Interviewer: What surface does this antibody Fv cover on its target?

Designer: The target is a Fido domain-containing protein from the FCB group of bacteria. The Fv lies across several helical stretches and a loop rich in tyrosine, a surface that mixes aromatic rings with polar and charged side chains.

Interviewer: Here is the target sequence: MKNEIQYISFDEVLIVYQKTIEKSGGGFSGIRDKGGIESALNFIQNDLYYPDFIAKLSYLVFRFCSGHFFNDGNKRIALTLGVYFLHKNGHYWASVQFMQRMEAIVYHIAASHIGNDLLHRIIHCIVDCQDFEESLQIKIAHAMAKGELYDETE

And here is the starting design: VH: QVQLQQSGPRLVRPSQTLSLTCAISGDSITKFYTHWSWIRQSPSRGLEWLGRTFYYYEWRNKYAVSVESRITVNPDTSRNQFTLQLNSVTPEDTALYYCARAPDDPGDGPLLDYWGQGTLVTVSS VL: QSALTQPASVSGSPGQSITISCTGTSSDIGYGYLVHWYQQHPDKAPKVLLYENSKRASGVSSRFSGSKSGNTASLTISGLQAEDQADYHCQSLTSFDSIVFGGGTKLTVL

This is the structural model for those sequences.
């Protein structure tokens, strides 16, 4: 009848977090900002700010990369939640490719080299199962080169 | 560096239209997820959000209920600026007017991270 | 459109700690929306002080801290200094997708 988006619940975030930390052999972390996670999961549902699935997926990835919600594994959790959100909403082909195509990108989102506008274009291509066109590839490369200048010493 | 530069008349007569412009440098008005707001400040009401516009494939507006019948926020893509128009003003519309940006870094409530310098508009009869 | 409630004024002596409250309803702060705080010196535009309840803006001293519980957010300034004399505004979002501010608090440093 209507195209209702299937949202991720707080409990589902906890499950993803637990499995992500177990698989990654990550730190002994817990939740750093429970209120921030709950807030993000509510705000993603606001159609006045995030009018469609692409906007909501972009928000999910950006917020979990940058929000410092967990003591460890934020980028990896953001990727896993992205895969889950795609799969839960019937974007099966995009979900299969998401982890690989986004792996380097989330590093630069967390470092503030890739903003939400560029992220939106990347997510749109992934959801549509399209290759990045040359102009987009150049923008991504420039953003990543900027990160290499600032973050190489880490 | 993002800067918001305001311009417009500082004196408006009752029943006329208040019109202010906010020019943006260091950012693009068509950047997705970035909201462009107008806020005013008066001794009696403090800070009062009036409305905002943003671009996401089309322009999307939201106005405060208190002014929604009189307000228009208009983007101008070619000049990278946006305007406030407030019709049928009264002395109660006398206030210090600000434009502000809510960035493309999403939070669960818009953060107004850059503000214009402010324009004191007097509505005098 | 409902406003967030702040005390109209607060005062303290240098070195003391003060707290400014910001109380909303179940439709804004109590719904779970984040609270932002702005500092405004005379004749200047507001600027971000704290965002997302407790995160400090760049260059903001650790003397400024924030918290949120239930319908109330709090801004605490420890080690009060003369330059802290300013107006302080809280801001959130309502469930009707409108930005809402508190009435503002004038801090006087005695």
């Amino acid at each position: 009848m209507k195209n209702e988006i299937q949202y991720i619940s707080f409990d589902e975030v906890l499950i993803v977090y637990q499995k992500t930390i177990e698989k990654s052999g990550g730190g002994f972390s817990g939740i750093r900002d429970k209120g921030g996670i709950e807030s993000a999961l509510n705000f993603i549902q606001n159609d006045l700010y995030y009018p469609d699935f692409i906007a909501k997926l972009s928000y999910l990835v950006f917020r979990f990369c940058s929000g410092h919600f967990f003591n460890d594994g934020n980028k990896r959790i953001a990727l896993t939640l992205g895969v889950y959100f795609l799969h839960k909403n019937g974007h099966y082909w995009a979900s299969v490719q998401f982890m690989q195509r986004m792996e380097a990108i989330v590093y630069h989102i967390a470092a503030s080299h890739i903003g939400n506008d560029l992220l939106h274009r990347i997510i749109h291509c992934i959801v549509d199962c399209q290759d990045f066109e040359e102009s987009l590839q150049i923008k991504i490369a420039h953003a990543m080169a900027k990160g290499e200048l600032y973050d190489e010493t880490e | 560096q993002v800067q918001l530069q305001q311009s417009g008349p500082r004196l408006v007569r009752p029943s006329q239209t208040l019109s202010l412009t906010c020019a943006i440098s260091g950012d693009s008005i068509t950047k997705f997820y970035t909201h462009w707001s107008w806020i005013r400040q008066s001794p009696s009401r403090g800070l009062e959000w009036l409305g905002r516009t943003f671009y996401y494939y089309e322009w999307r507006n939201k106005y405060a209920v208190s002014v929604e019948s009189r307000i228009t926020v208009n983007p101008d893509t070619s000049r990278n600026q946006f305007t406030l128009q407030l019709n049928s003003v009264t002395p109660e519309d006398t206030a210090l007017y600000y434009c502000a940006r809510a960035p493309d870094d999403p939070g669960d409530g818009p953060l107004l991270d850059y503000w214009g310098q402010g324009t004191l508009v007097t509505v005098s009869s | 459109q409902s406003a967030l409630t702040q005390p109209a004024s607060v005062s303290g002596s240098p070195g003391q700690s003060i707290t400014i409250s910001c109380t909303g309803t179940s439709s804004d702060i109590g719904y779970g929306y984040l609270v932002h705080w702005y500092q405004q010196h005379p004749d200047k535009a507001p600027k971000v002080l704290l965002y997302e309840n407790s995160k400090r803006a760049s260059g903001v001293s650790s003397r400024f801290s924030g918290s949120k519980s239930g319908n109330t957010a709090s801004l605490t300034i420890s080690g009060l200094q003369a330059e802290d004399q300013a107006d302080y505004h809280c801001q959130s979002l309502t469930s009707f997708d409108s930005i809402v501010f508190g009435g503002g608090t004038k801090l006087t440093v005695l």

How should we read the comparisons?

Designer: Every structure and outcome here is a computed prediction, with no laboratory measurement behind it. Each mutant is compared with the incumbent, the best design so far. Binder residues are marked VH or VL, and numbering runs sequentially along each chain instead of following an antibody scheme.

Interviewer: Does VH K31Y improve binding to the target?

Designer: No, it is predicted to make binding far worse. VH K31, in CDR-H1, rests against target D117, and with tyrosine there the Fv has no reliable placement. A flexible, positive side chain may suit that acidic neighbour better than a bulky ring does.

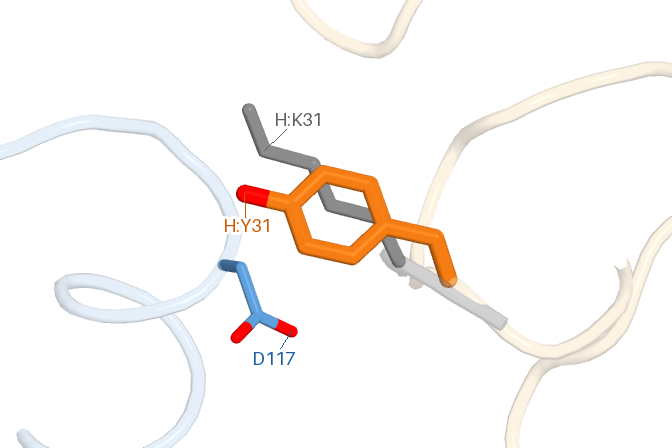
VH K31Y beside target D117, with the old side chain in gray, the new one in orange and the target in blue. Here and below, any dashes link polar atoms that lie close in one sampled model; the text follows the consensus of the predictions, so the two can differ.

Interviewer: True or false: the VH Y56N/VL E52W mutant and the incumbent bind about equally.

Designer: False; predicted binding is far worse. VH Y56, in CDR-H2, lies against target P51, D52, A55 and H120 and hydrogen bonds to that aspartate. VL E52, in CDR-L2, forms a salt bridge with target R63. The mutant gives no trustworthy complex. Losing a well-connected ring could be costly, as could adding a large one, but the two effects cannot be separated.

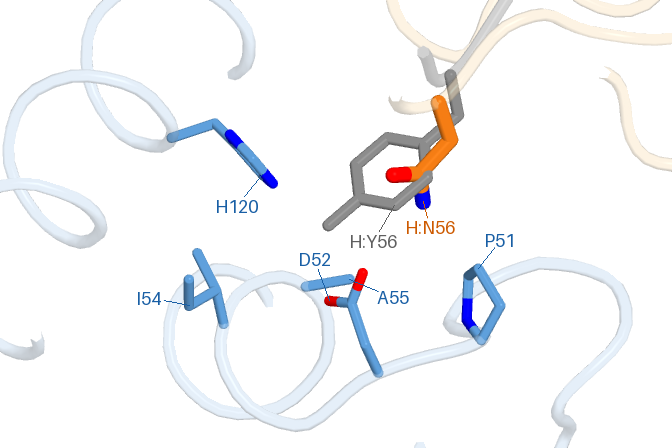
VH Y56N with target P51, D52, I54, A55 and H120.

Interviewer: What would you expect VH F32Y/VL L93Y to do to binding strength, if anything?

Designer: Probably nothing; the prediction is about level. In CDR-H1, either ring at VH 32 leans on target H120 while the backbone hydrogen bonds to target D117. In CDR-L3, VL Y93 meets target F43 and Y49 just as leucine does. The new hydroxyls seem to add little, and the starting design stays.

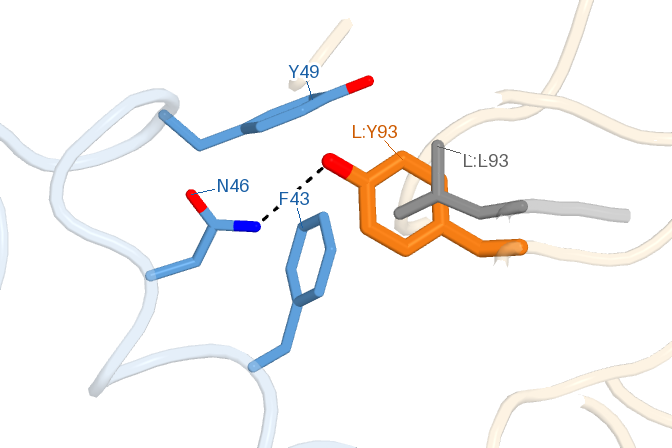
VL L93Y with target F43, N46 and Y49.

Interviewer: Does VH H35Y improve binding?

Designer: No, modelled binding is far weaker. VH H35, in CDR-H1, sits against target Y49, whereas the mutant cannot be placed with confidence. Tyrosine reaches farther than histidine, so I suspect there is too little room.

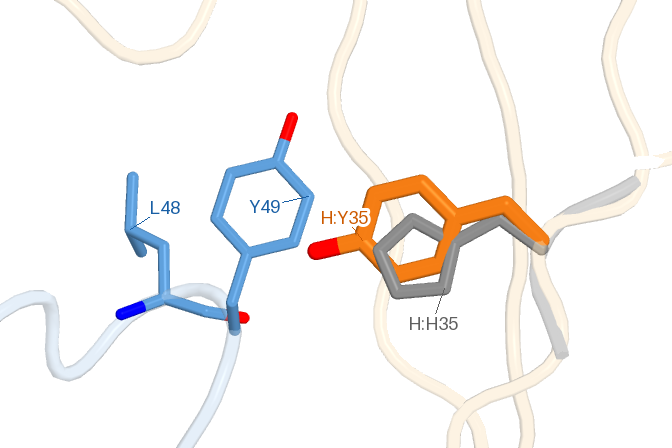
VH H35Y laid onto the incumbent's pose, with target L48 and Y49.

Interviewer: Suppose I claim that VL L93V binds about as well as the incumbent. True or false?

Designer: True, according to the prediction. Leucine contacts target F43 and Y49, while the shorter valine only grazes Y49. Elsewhere, VL Y33 gains contact with target F43, and VH Y33 loses contact with target Y50. These shifts may balance out, or VL 93 may simply contribute little. The incumbent keeps its leucine.

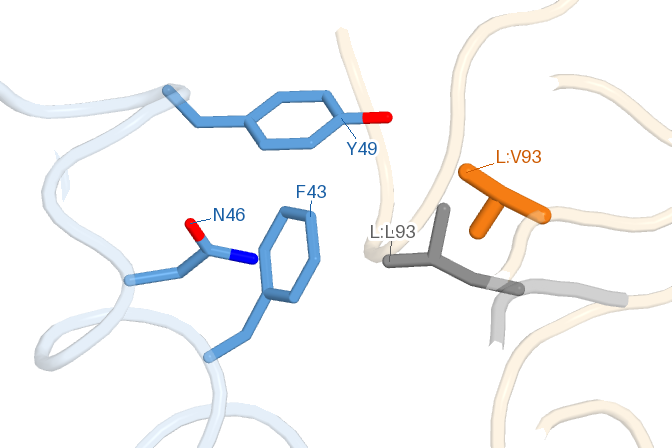
VL L93V with target F43, N46 and Y49.

Interviewer: What effect would you expect from VH G109D/VL E52D?

Designer: Probably much weaker binding. VH G109, in CDR-H3, just brushes target F43, and VL E52 pairs with target R63; after the substitutions, no dependable pose emerges. Aspartate at VH 109 could crowd the aromatic surface or restrict the loop, while at VL 52 it keeps the charge but shortens the reach. Either could be responsible.

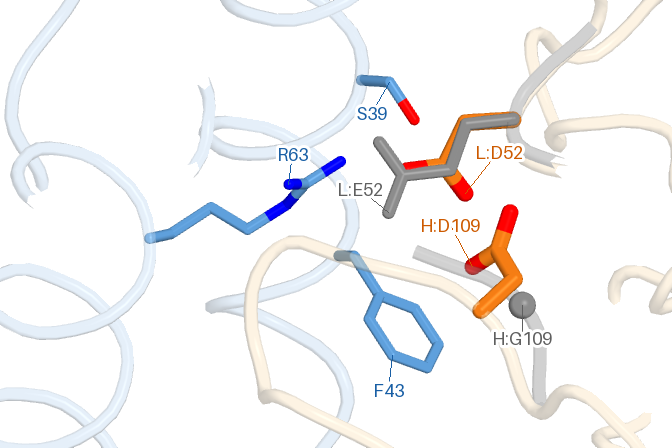
VH G109D/VL E52D laid onto the incumbent's pose, with target S39, F43 and R63.

Interviewer: Is binding improved by VH G107Y?

Designer: No, it is predicted to be worse. This CDR-H3 glycine lightly touches target F43, Y50, Y59 and R63. With tyrosine the bound arrangement is uncertain, so no new contacts can be trusted. The loop may need glycine's small size or backbone freedom to pass so near those residues.

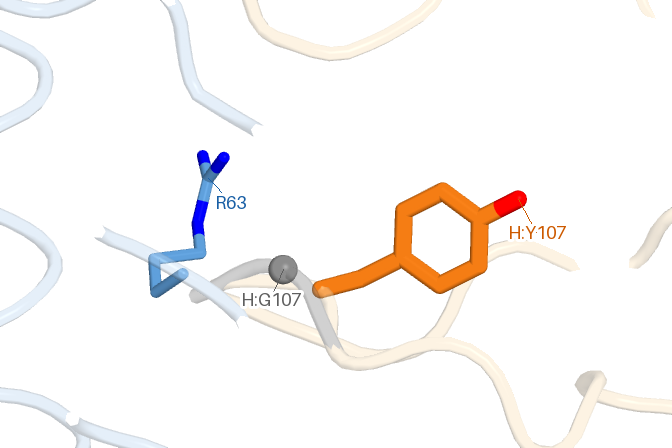
VH G107Y beside target R63.

Interviewer: VH H35W and the incumbent bind about equally: true or false?

Designer: False; the mutant is computed to bind far worse. The histidine's contact with target Y49 gives way to a complex with no settled geometry. Tryptophan is larger still than tyrosine, which supports the idea of limited space. The starting design remains the incumbent.

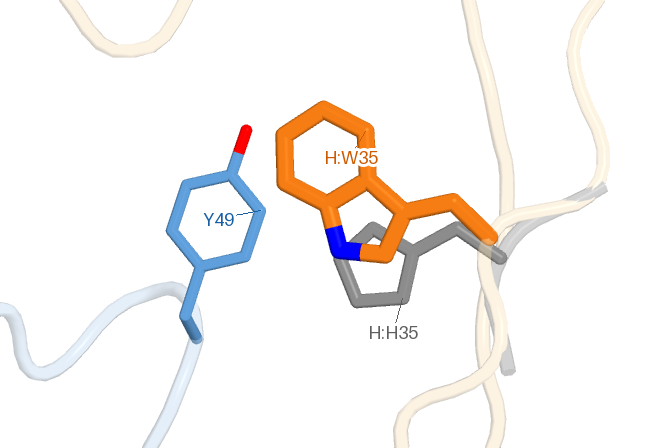
VH H35W laid onto the incumbent's pose, with target Y49.

Interviewer: What should VL E52Q do to binding?

Designer: Probably strengthen it, the prediction says. Glutamate's salt bridge to target R63 becomes a glancing contact from glutamine, and VL K55 loses its hydrogen bond to the backbone of target G67. Those losses do not explain the gain. One possibility is that a neutral amide is cheaper to withdraw from water than a carboxylate. VL E52Q is carried forward.

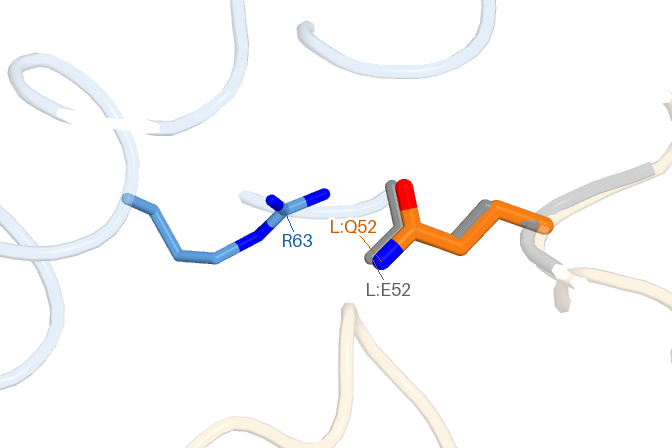
VL E52Q beside target R63.

Interviewer: On that background, does VH D104P/VH P110T improve binding?

Designer: Yes, predicted binding improves. Both CDR-H3 positions keep their partners: VH 104 lies against target N116, and VH 110 against target Y49. Nearby, VH D108 gains contact with target Y59 and gives up its hydrogen bond to target S39, while VH Y33 loses touch with target N116. Proline restricts the backbone, so relocating it may favor a better-fitting loop shape. Neither substitution can take the credit alone, and both join the incumbent.

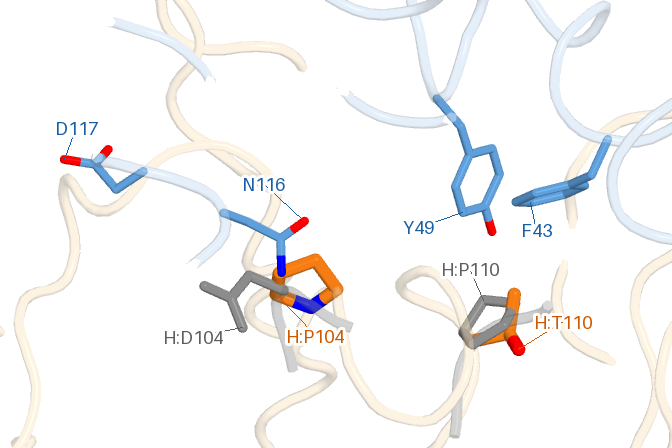
VH D104P/VH P110T with target F43, Y49, N116 and D117.

Interviewer: True or false: VL D97S leaves binding about the same.

Designer: False; the mutant is predicted to bind better. In CDR-L3, the aspartate hydrogen bonds to target N46 and contacts target L48 and Y49. Serine keeps the bond and the leucine contact but no longer rests on the tyrosine. It plausibly helps by supplying the hydrogen bond without holding a charge beside hydrophobic side chains. This becomes the incumbent.

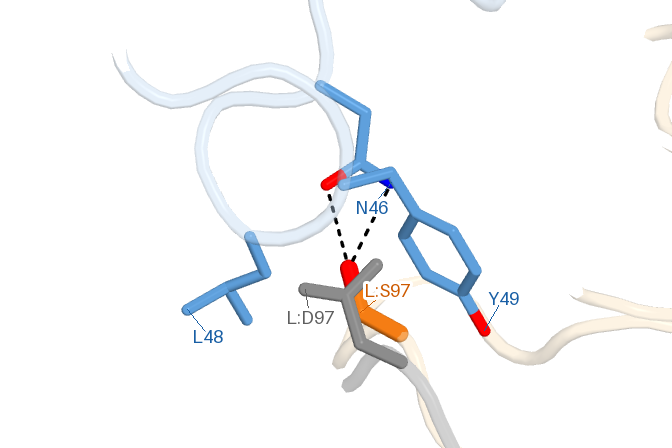
VL D97S with target N46, L48 and Y49.

Interviewer: How would you expect VH H35F/VL S98E to affect binding?

Designer: I would expect stronger binding. VH F35 sits against target Y49 as histidine does, and the backbone of VH P104 gains a hydrogen bond to target R63. VL 98, in CDR-L3, has no consistent target contact before or after. Phenylalanine may offer a less polar ring that still fits, lacking tyrosine's hydroxyl and tryptophan's bulk, though an indirect effect of VL S98E remains possible. Both are kept.

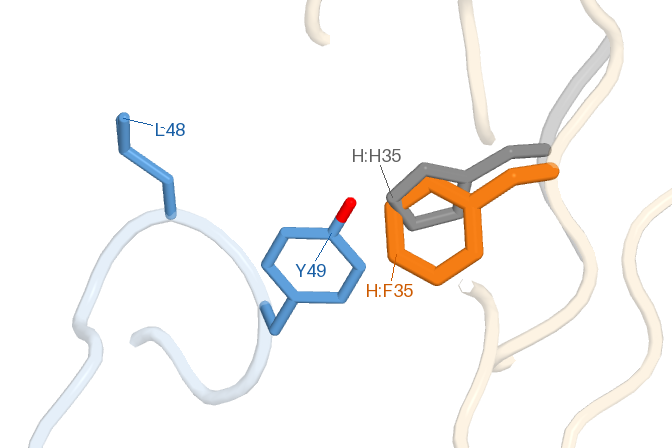
VH H35F with target L48 and Y49.

Interviewer: Does VH R52T/VH Y56E improve binding?

Designer: No, computed binding is far worse. In CDR-H2, VH R52 hydrogen bonds to the backbone of target L48, and VH Y56 still spans target P51, D52, A55 and H120. The mutant has no convincing bound position. Threonine is probably too short for that bond, and glutamate would put negative charge beside target D52. Both mutants that remove VH Y56 fare badly, although neither isolates it.

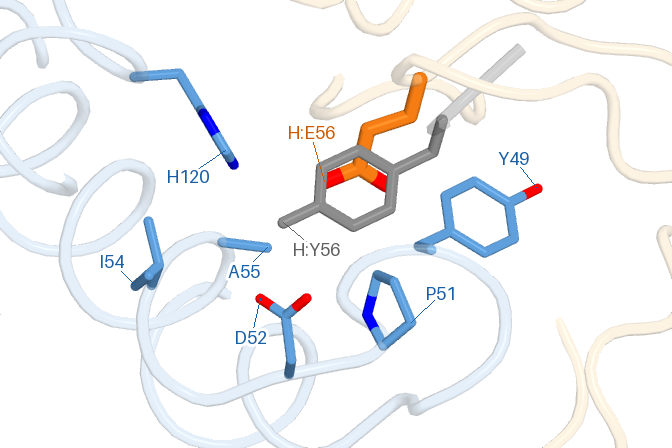
VH Y56E with target Y49, P51, D52, I54, A55 and H120.

Interviewer: My claim is that VH F35R/VH D105L binds about as well as the incumbent. True or false?

Designer: False; it is predicted to bind far worse. VH R35 stays against target Y49 and adds a hydrogen bond to its backbone. In CDR-H3, VH L105 retains contact with target F62 but lacks the aspartate's salt bridge to target R63. VH P104 also loses its bond to that arginine, while VL K55 regains its bond to target G67. The cost may come from leaving target R63 with fewer partners, from putting a long, charged side chain in a tight spot, or from both. The incumbent stands.

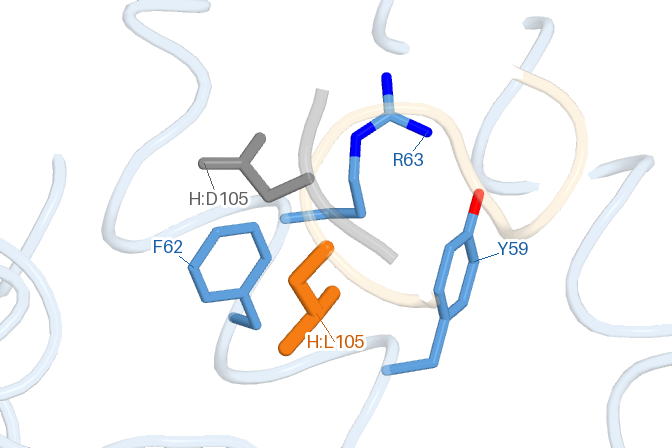
VH D105L with target Y59, F62 and R63.

Interviewer: Which design comes out best overall?

Designer: The one carrying VH H35F/D104P/P110T and VL E52Q/D97S/S98E. It is predicted to bind far better than the start, with a confidently modelled interface.

Its sequence is: VH: QVQLQQSGPRLVRPSQTLSLTCAISGDSITKFYTFWSWIRQSPSRGLEWLGRTFYYYEWRNKYAVSVESRITVNPDTSRNQFTLQLNSVTPEDTALYYCARAPPDPGDGTLLDYWGQGTLVTVSS VL: QSALTQPASVSGSPGQSITISCTGTSSDIGYGYLVHWYQQHPDKAPKVLLYQNSKRASGVSSRFSGSKSGNTASLTISGLQAEDQADYHCQSLTSFSEIVFGGGTKLTVL

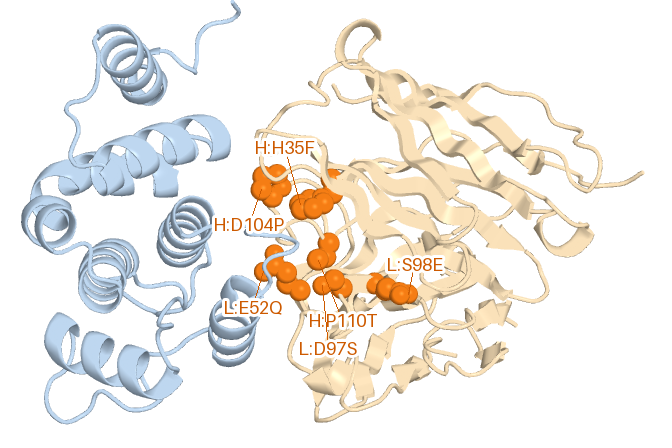
The whole final complex, with the target in pale blue, the binder in pale orange and the side chains that differ from the start as orange spheres.

Interviewer: So what does this target want from a binder?

Designer: The predictions favor aromatic side chains at VH 32, 33, 56 and 57, gathered around target H120, with VH Y33 and VH Y56 extending to the loop from target Y50 to D52. Against target Y49 they favor a compact ring at VH 35, phenylalanine in the best design. Beside it, VH R52 reaches the backbone of target L48, and a small, neutral hydrogen bonding residue at VL 97 suits target N46.

Around target R63, the favored design makes its salt bridges from VH D105 and VH D108, in a loop containing VH P104 and VH T110, and has neutral glutamine at VL 52. VL 93 is permissive, taking leucine, valine or tyrosine.

The predictions argue against tyrosine at VH 31 or VH 107, and against tyrosine or tryptophan at VH 35. With less certainty, because the evidence comes from paired substitutions, they also favor keeping VH R52, Y56, D105 and G109, and avoiding arginine at VH 35 and tryptophan or aspartate at VL 52.